# Mutating a nanobody against an Mth938-like protein

The target was a bacterial Mth938-like domain-containing protein.

Target sequence: MQIAQDTDDSFYKIKCYEKSHIQINEMNYDTSLILSPEKLIAPWEVDLQKLSVHDFELIQALNPKIFLLGTGEKALLPPADIINFFLKLKIGIEFMTTAAACRTFNVLASEKRKVVAGLII

Starting nanobody, numbered sequentially: QVQLVESGGGLVQPGRSLRLSCAASGYDFPFARMAWYRQAPGKQRELVASIIIGVGPDYADSVKGRFTISRDNGKNTVYLQMNSLKPEDTAVYYCNVRFMGYWGQGTQVTVSS

Computed backbone of the complex, before any changes:
Amino acid sequence: MQIAQDTDDSFYKIKCYEKSHIQINEMNYDTSLILSPEKLIAPWEVDLQKLSVHDFELIQALNPKIFLLGTGEKALLPPADIINFFLKLKIGIEFMTTAAACRTFNVLASEKRKVVAGLII
Amino acid sequence: QVQLVESGGGLVQPGRSLRLSCAASGYDFPFARMAWYRQAPGKQRELVASIIIGVGPDYADSVKGRFTISRDNGKNTVYLQMNSLKPEDTAVYYCNVRFMGYWGQGTQVTVSS
């Protein structure tokens, strides 16, 4: 089997986001999920009303430079202990609507940057 | 440590233009969101414009069509082009990145005859 090199090396690309649905490549997802260019974790068992550091511990193994938190229909500030968890790991965390996080992920991933998105729906 | 330095403010007559700049240092990765806020005397700080990588700009209604936000992704530098300035645009303008609430010291813009 021969693998052709592609200048756009992203394995996972978010094709669209609609209320409660995310299309990634050829598949549709209706749960919250974690996404890197190389790995997809679904479902992500997370409750936006009750976020804890435990919900984010798996991000450490993915070793991103930036973590994008999509907080649904509104950009919501995560609790301080979650922000501090990422600061201690020297991982940038930014929060935004899930729709915005999808678009930002695609650009950063296409630039071959170490990005992970946590997309809450 | 992240530092934000605003520049480009000043005193101008109504109808004139200013260009604000904000350079961010201390973080070796692009900020996904950069924004401009302003605070007029006796008022609360308000969002003027923001820009998100992959999404583009968003503006307060009071500045749409007059102000343009842009960024240099390679330098974590954000700009605010302010055209057709009005006396009500008089304020201290602050650069902001959403993560950790980093703010600069602000730059004064005064629009007066």

All structures and binding effects here were predicted by a model, not measured in experiments.

1. The first variant changed binder Val55 to Asn in the CDR2 loop, where valine rested against target Ala100 and Arg103. With this mutation, the binder likely ranked far below the starting design, which remained the current lead. No reliable binding arrangement emerged to explain why.

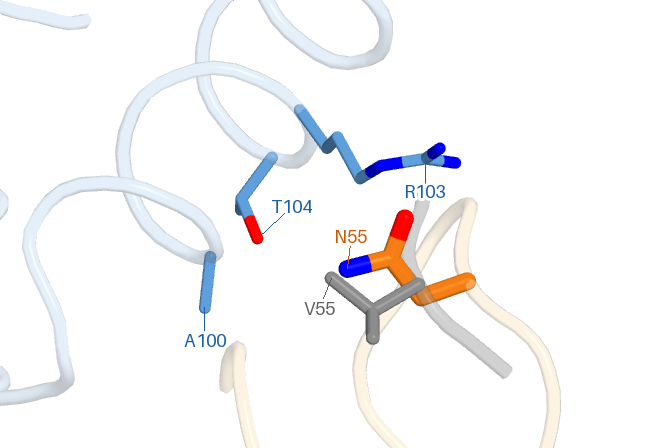
Val55 to Asn on the earlier pose, with the old side chain gray, the new one orange, and target Ala100, Arg103 and Thr104 blue. The close-ups each come from a single predicted structure, whose polar contacts are dashed; the text follows the consensus of the predictions, so the two can differ.

2. Next came Tyr27 to Pro in CDR1, where tyrosine grazed target Lys65, Ile66 and Gly92. This variant was predicted to bind far less avidly than the current lead. Its placement was uncertain, possibly because proline's restricted backbone distorted the loop.

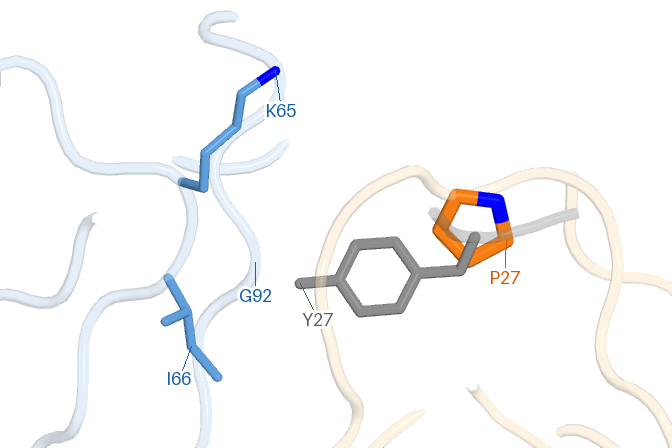
Tyr27 to Pro beside target Lys65, Ile66 and Gly92.

3. Phe31 to Tyr in CDR1 was paired with Val55 to Asn. The phenylalanine had brushed target Glu94, while the valine met target Ala100 and Arg103. In the model, this form performed far worse than the current lead and found no convincing fit. Asn55 had already fared badly alone, so the tyrosine's effect was unclear.

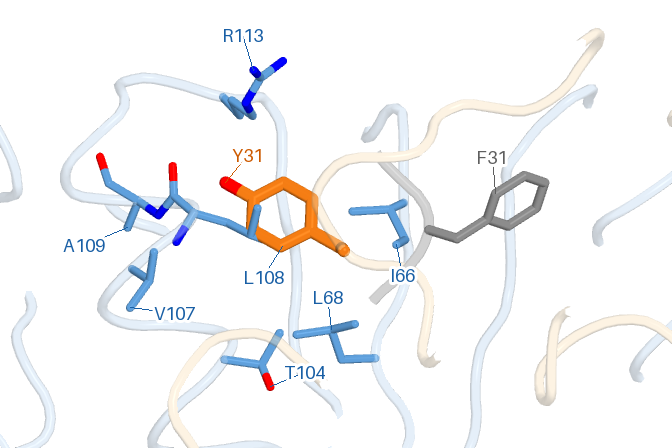
Phe31 to Tyr on the earlier pose, near target Ile66, Leu68 and Leu108.

4. Tyr27 to Phe came with Gly54 to Asn in CDR2. The tyrosine had lightly touched target Lys65, Ile66 and Gly92, and the glycine target Arg103 and Val107. With both mutations, the binder likely ranked far below the current lead. No dependable complex emerged, and either the lost hydroxyl or the lost glycine flexibility could have mattered.

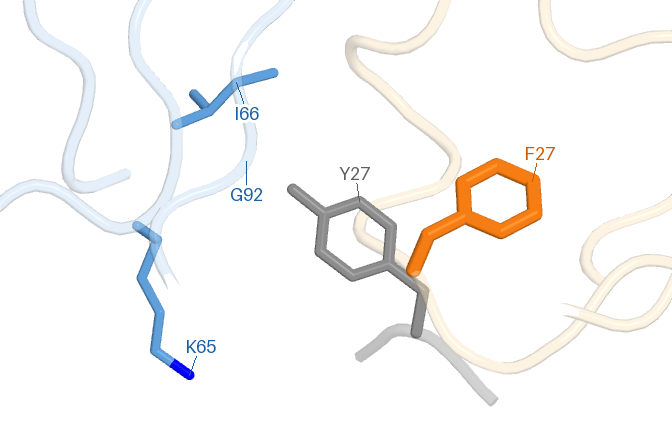
Tyr27 to Phe on the earlier pose, near target Lys65, Ile66 and Gly92.

5. This variant combined Pro30 to Val in CDR1 with Arg98 to Tyr in CDR3. The proline had leaned on target Arg113, while the arginine lay against target Phe95 and hydrogen-bonded to its backbone. Binding was expected to be far weaker than the current lead's. The model could not place the binder confidently, and neither mutation could be singled out.

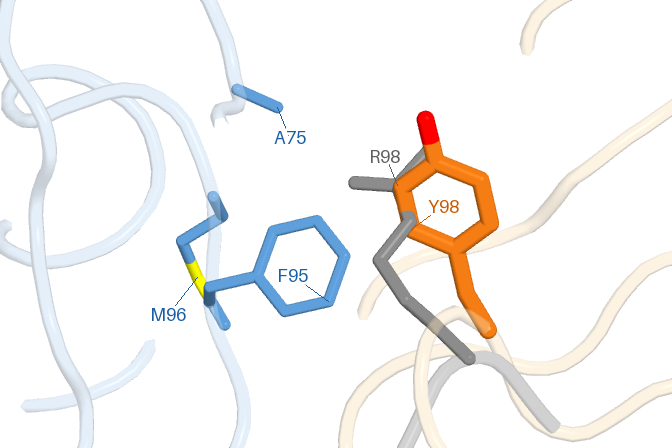
Arg98 to Tyr on the earlier pose, near target Ala75, Phe95 and Met96.

6. Val55 to Asn was combined with Phe99 to Asp in CDR3. The valine had contacted target Ala100 and Arg103, and the phenylalanine target Leu87 and Ile93. This form was predicted to outperform the current lead and replaced it. Asn55 kept valine's contacts and added hydrogen bonds to target Arg103, Thr104 and the Ala100 backbone, while Asp99 only grazed target Ile93. Binder Ala32 settled against target Glu94, and binder Ile53 lost its packing against target Leu108. Since Asn55 alone had fared poorly, its hydrogen bonds apparently depended on the change at position 99.

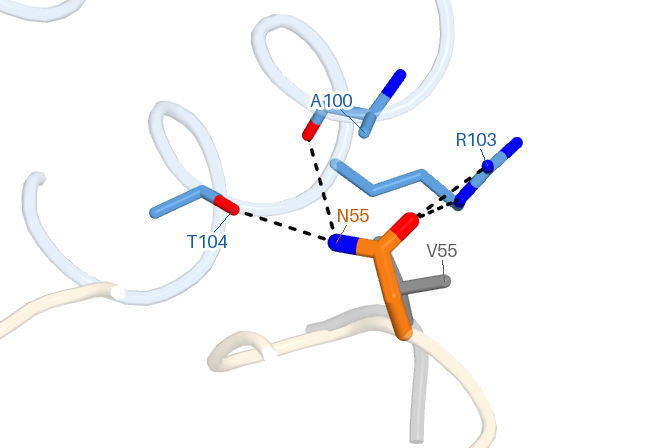
Val55 to Asn beside target Ala100, Arg103 and Thr104.

7. Ala32 to Gly altered a CDR1 residue that touched target Glu94 and made a backbone hydrogen bond to it. With glycine, the binder likely ranked far below the current lead. Its position was unresolved, perhaps because losing the methyl group cost packing and loosened the backbone.

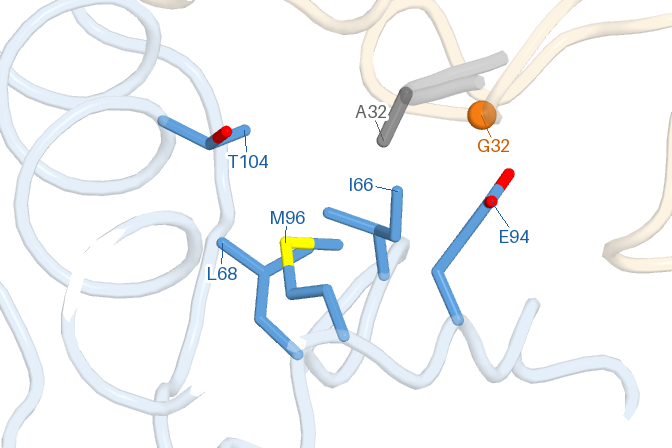
Ala32 to Gly on the earlier pose, near target Leu68, Glu94 and Met96.

8. Asn55 to Asp changed the residue hydrogen-bonded to target Ala100, Arg103 and Thr104. The variant was predicted to bind far less avidly than the current lead, with no trustworthy arrangement. Aspartate has a similar shape but is charged and lacks a side-chain hydrogen-bond donor, which suggested that the amide mattered.

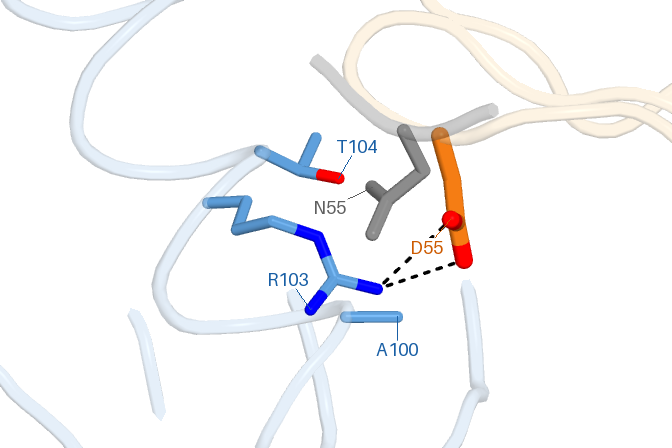
Asn55 to Asp beside target Ala100, Arg103 and Thr104.

9. Arg98 to Phe replaced a side chain lying against target Phe95. In the model, this form performed worse than the current lead. The ring met target Gly92 and Glu94 instead, and binder Asp99 took up the Phe95 contact. Losing a positive charge near the target's glutamate may have hurt.

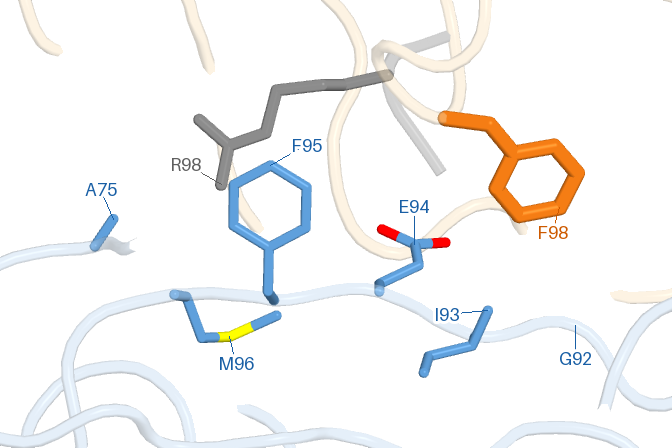
Arg98 to Phe beside target Gly92, Glu94 and Phe95.

10. Pro30 to Glu put an acid where proline had rested on target Arg113. With it, the binder likely ranked far below the current lead. No clear fit emerged, and proline's shaping of the loop may have been worth more than a possible charge pair.

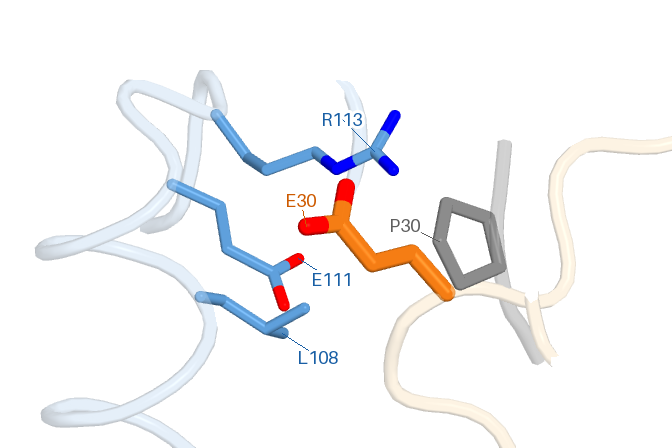
Pro30 to Glu on the earlier pose, near target Leu108, Glu111 and Arg113.

11. Asp99 to Met changed a residue that only skimmed target Ile93. The variant was expected to bind much more weakly than the current lead and could not be placed reliably. Like the first variant, it paired Asn55 with a hydrophobic residue at 99, a combination that seemed unfavorable.

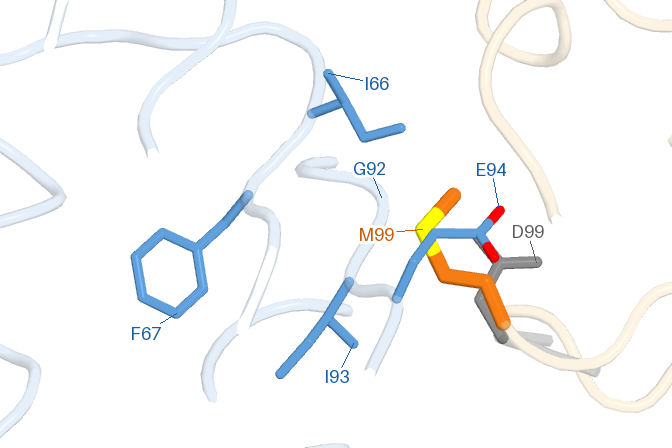
Asp99 to Met on the earlier pose, near target Gly92, Ile93 and Glu94.

12. Ile52 to Tyr enlarged a CDR2 side chain that sat against target Met96. This form's predicted performance was far worse than the current lead's. The binding arrangement was uncertain, possibly because the ring was too bulky for the space.

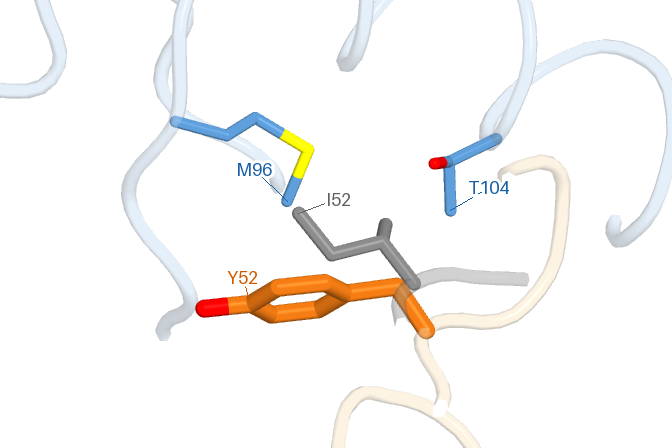
Ile52 to Tyr beside target Met96 and Thr104.

13. Phe29 to Glu replaced a CDR1 ring lying against target Lys65, Ile66 and Arg113. With glutamate, the binder likely ranked above the current lead, and the mutation was carried forward. Glu29 kept the first two contacts and formed a salt bridge with Arg113, so an acid probably suited this positively charged patch. Binder Pro30, Ile53 and Arg98 gained packing against target Ile66, Leu108 and Glu94 respectively, while binder Ala32 lost its packing against Glu94.

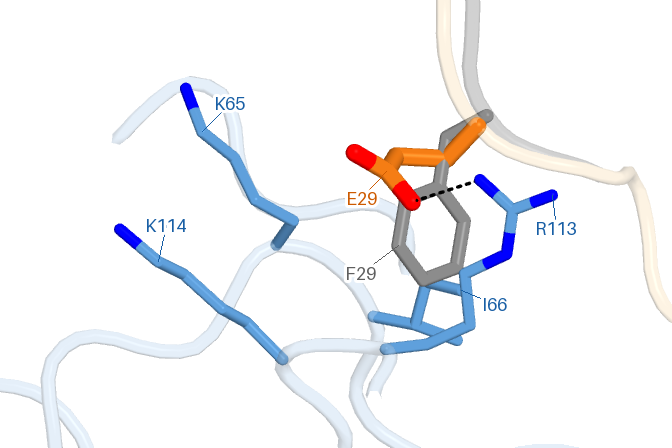
Phe29 to Glu beside target Lys65, Ile66 and Arg113.

14. Asp28 to Lys in CDR1 accompanied Asn55 to Val. The aspartate had grazed target Arg113, and the asparagine had hydrogen-bonded to target Ala100, Arg103 and Thr104. The variant was predicted to bind far less avidly than the current lead. Lys28 made no lasting contact, Val55 packed without hydrogen bonds, and binder Ile52 and Ile53 lost packing against target Met96 and Thr104 respectively. A looser CDR2, charge repulsion from Arg113, or both could have been responsible.

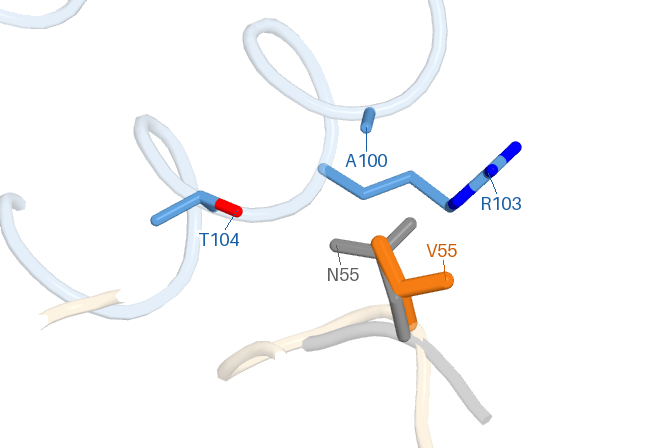
Asn55 to Val beside target Ala100, Arg103 and Thr104.

15. Asp28 to Asn was paired with Arg98 to Lys. The aspartate had brushed target Arg113, and the arginine had rested on target Glu94. In the model, this form performed far worse than the current lead. Asn28 kept its light contact, while Lys98 only skimmed target Gly92, Ile93 and Glu94, although binder Ala32 regained packing against Glu94. Either the lost acid or lysine's shorter reach may have contributed.

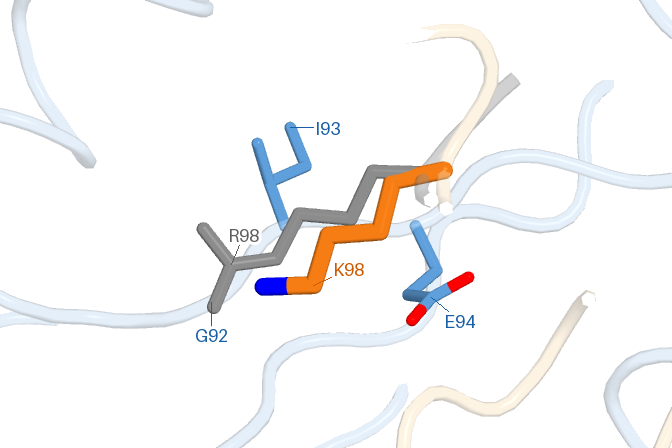
Arg98 to Lys beside target Gly92, Ile93 and Glu94.

16. Gly54 to Glu came with Asp99 to Leu. The glycine had grazed target Arg103 and Val107, and the aspartate by now lay against target Phe95. With both mutations, the binder likely ranked far below the current lead. No reliable complex emerged. The result echoed methionine at 99, but losing the glycine could equally have explained it.

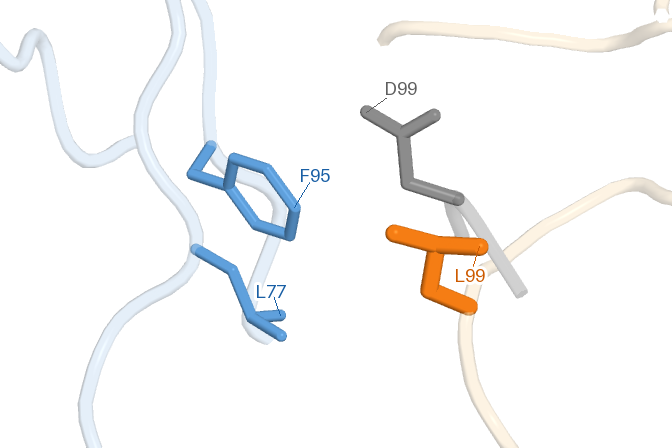
Asp99 to Leu on the earlier pose, near target Leu77 and Phe95.

17. Ile53 to Ser in CDR2 was combined with Tyr102 to Val in CDR3. The isoleucine had nestled against target Thr104, Val107 and Leu108, while the tyrosine brushed target Leu87. Binding was expected to be far weaker than the current lead's. Ser53 kept only the backbone hydrogen bond to Thr104, and Val102 made no stable contact. The binder shifted, its CDR1 losing a hydrogen bond to target Lys65 and packing against target Ile66 but gaining a backbone hydrogen bond to target Arg113. Lost hydrophobic contact at 53 was a plausible cause, though never tested alone.

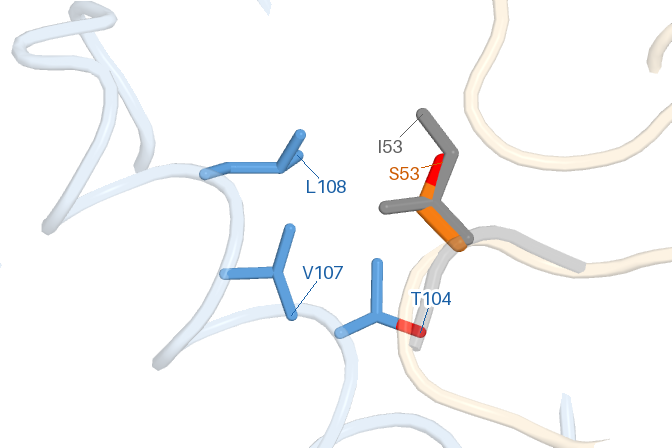
Ile53 to Ser beside target Thr104, Val107 and Leu108.

18. Gly54 to Lys added a long side chain where glycine had just reached target Arg103 and Val107. This form was predicted to perform far worse than the current lead and had no convincing fit. Every replacement tried here had fared badly, though only this one came alone, suggesting a need for glycine's small size or flexibility.

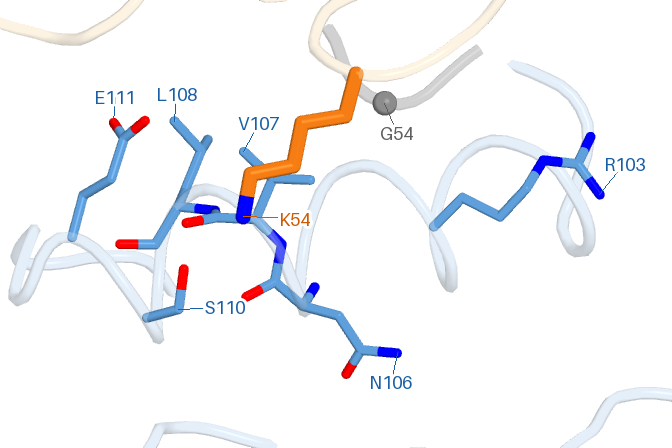
Gly54 to Lys on the earlier pose, near target Arg103, Asn106 and Val107.

19. Asp99 to Asn removed the charge from a residue resting on target Phe95. With asparagine, the binder likely ranked above the current lead and replaced it. Asn99 kept that contact, binder Met100 gained packing against target Ile83 and Ile93, and binder Tyr27 against target Gly92, while binder Pro30 lost it against target Ile66. A neutral amide may have suited these hydrophobic surroundings better while staying small and polar.

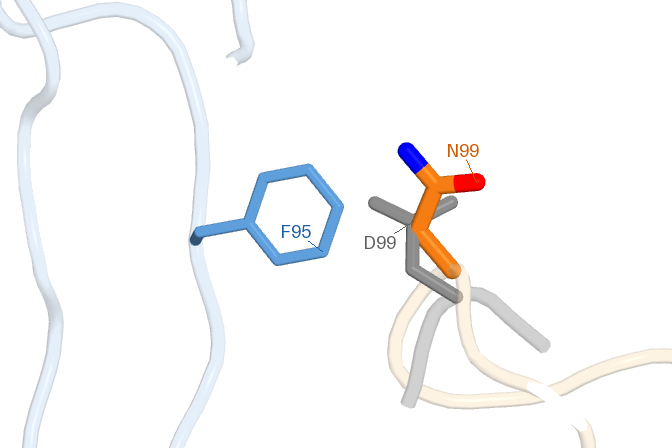
Asp99 to Asn beside target Phe95.

That last variant was the best overall, carrying Phe29 to Glu, Val55 to Asn and Phe99 to Asn. It was predicted to rank far above the starting design, with a confidently modelled interface.

Final nanobody: QVQLVESGGGLVQPGRSLRLSCAASGYDEPFARMAWYRQAPGKQRELVASIIIGNGPDYADSVKGRFTISRDNGKNTVYLQMNSLKPEDTAVYYCNVRNMGYWGQGTQVTVSS

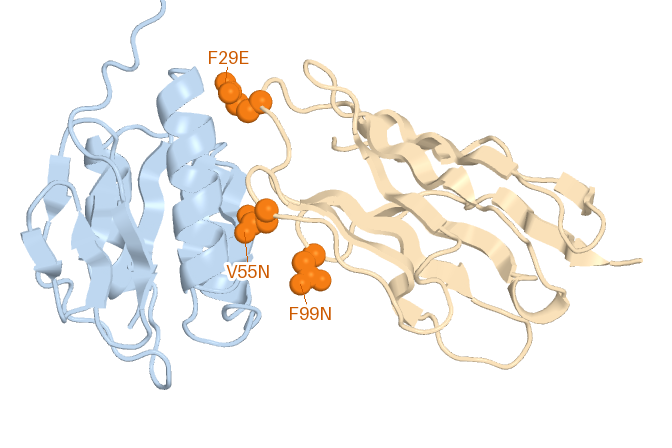
The final complex, with the target pale blue, the binder pale orange and side chains that differ from the start as orange spheres.

Against this target, the predictions favored a binder that engaged all three loops. In CDR1, that meant an acid at 29 pairing with target Arg113, proline at 30, and Tyr27 hydrogen-bonding to the target's Lys65 backbone, while the backbones of Ala32 and Arg33 held target Glu94. In CDR2, they favored isoleucines at 52 and 53 against target Met96, Thr104, Val107 and Leu108, glycine at 54, and an amide at 55 for hydrogen bonds to target Ala100, Arg103 and Thr104. In CDR3, they favored Arg98 against target Glu94, a small, neutral polar residue at 99 against target Phe95, and hydrophobic Met100 against target Ile83, Ile93 and Phe95.

The predictions argued against proline at binder position 27, glutamate at 30, glycine at 32, aromatic rings at 52 or 98, lysine at 54 and aspartate at 55. They also favored choosing positions 55 and 99 together, since Asn55 did well only alongside Asp or Asn at 99.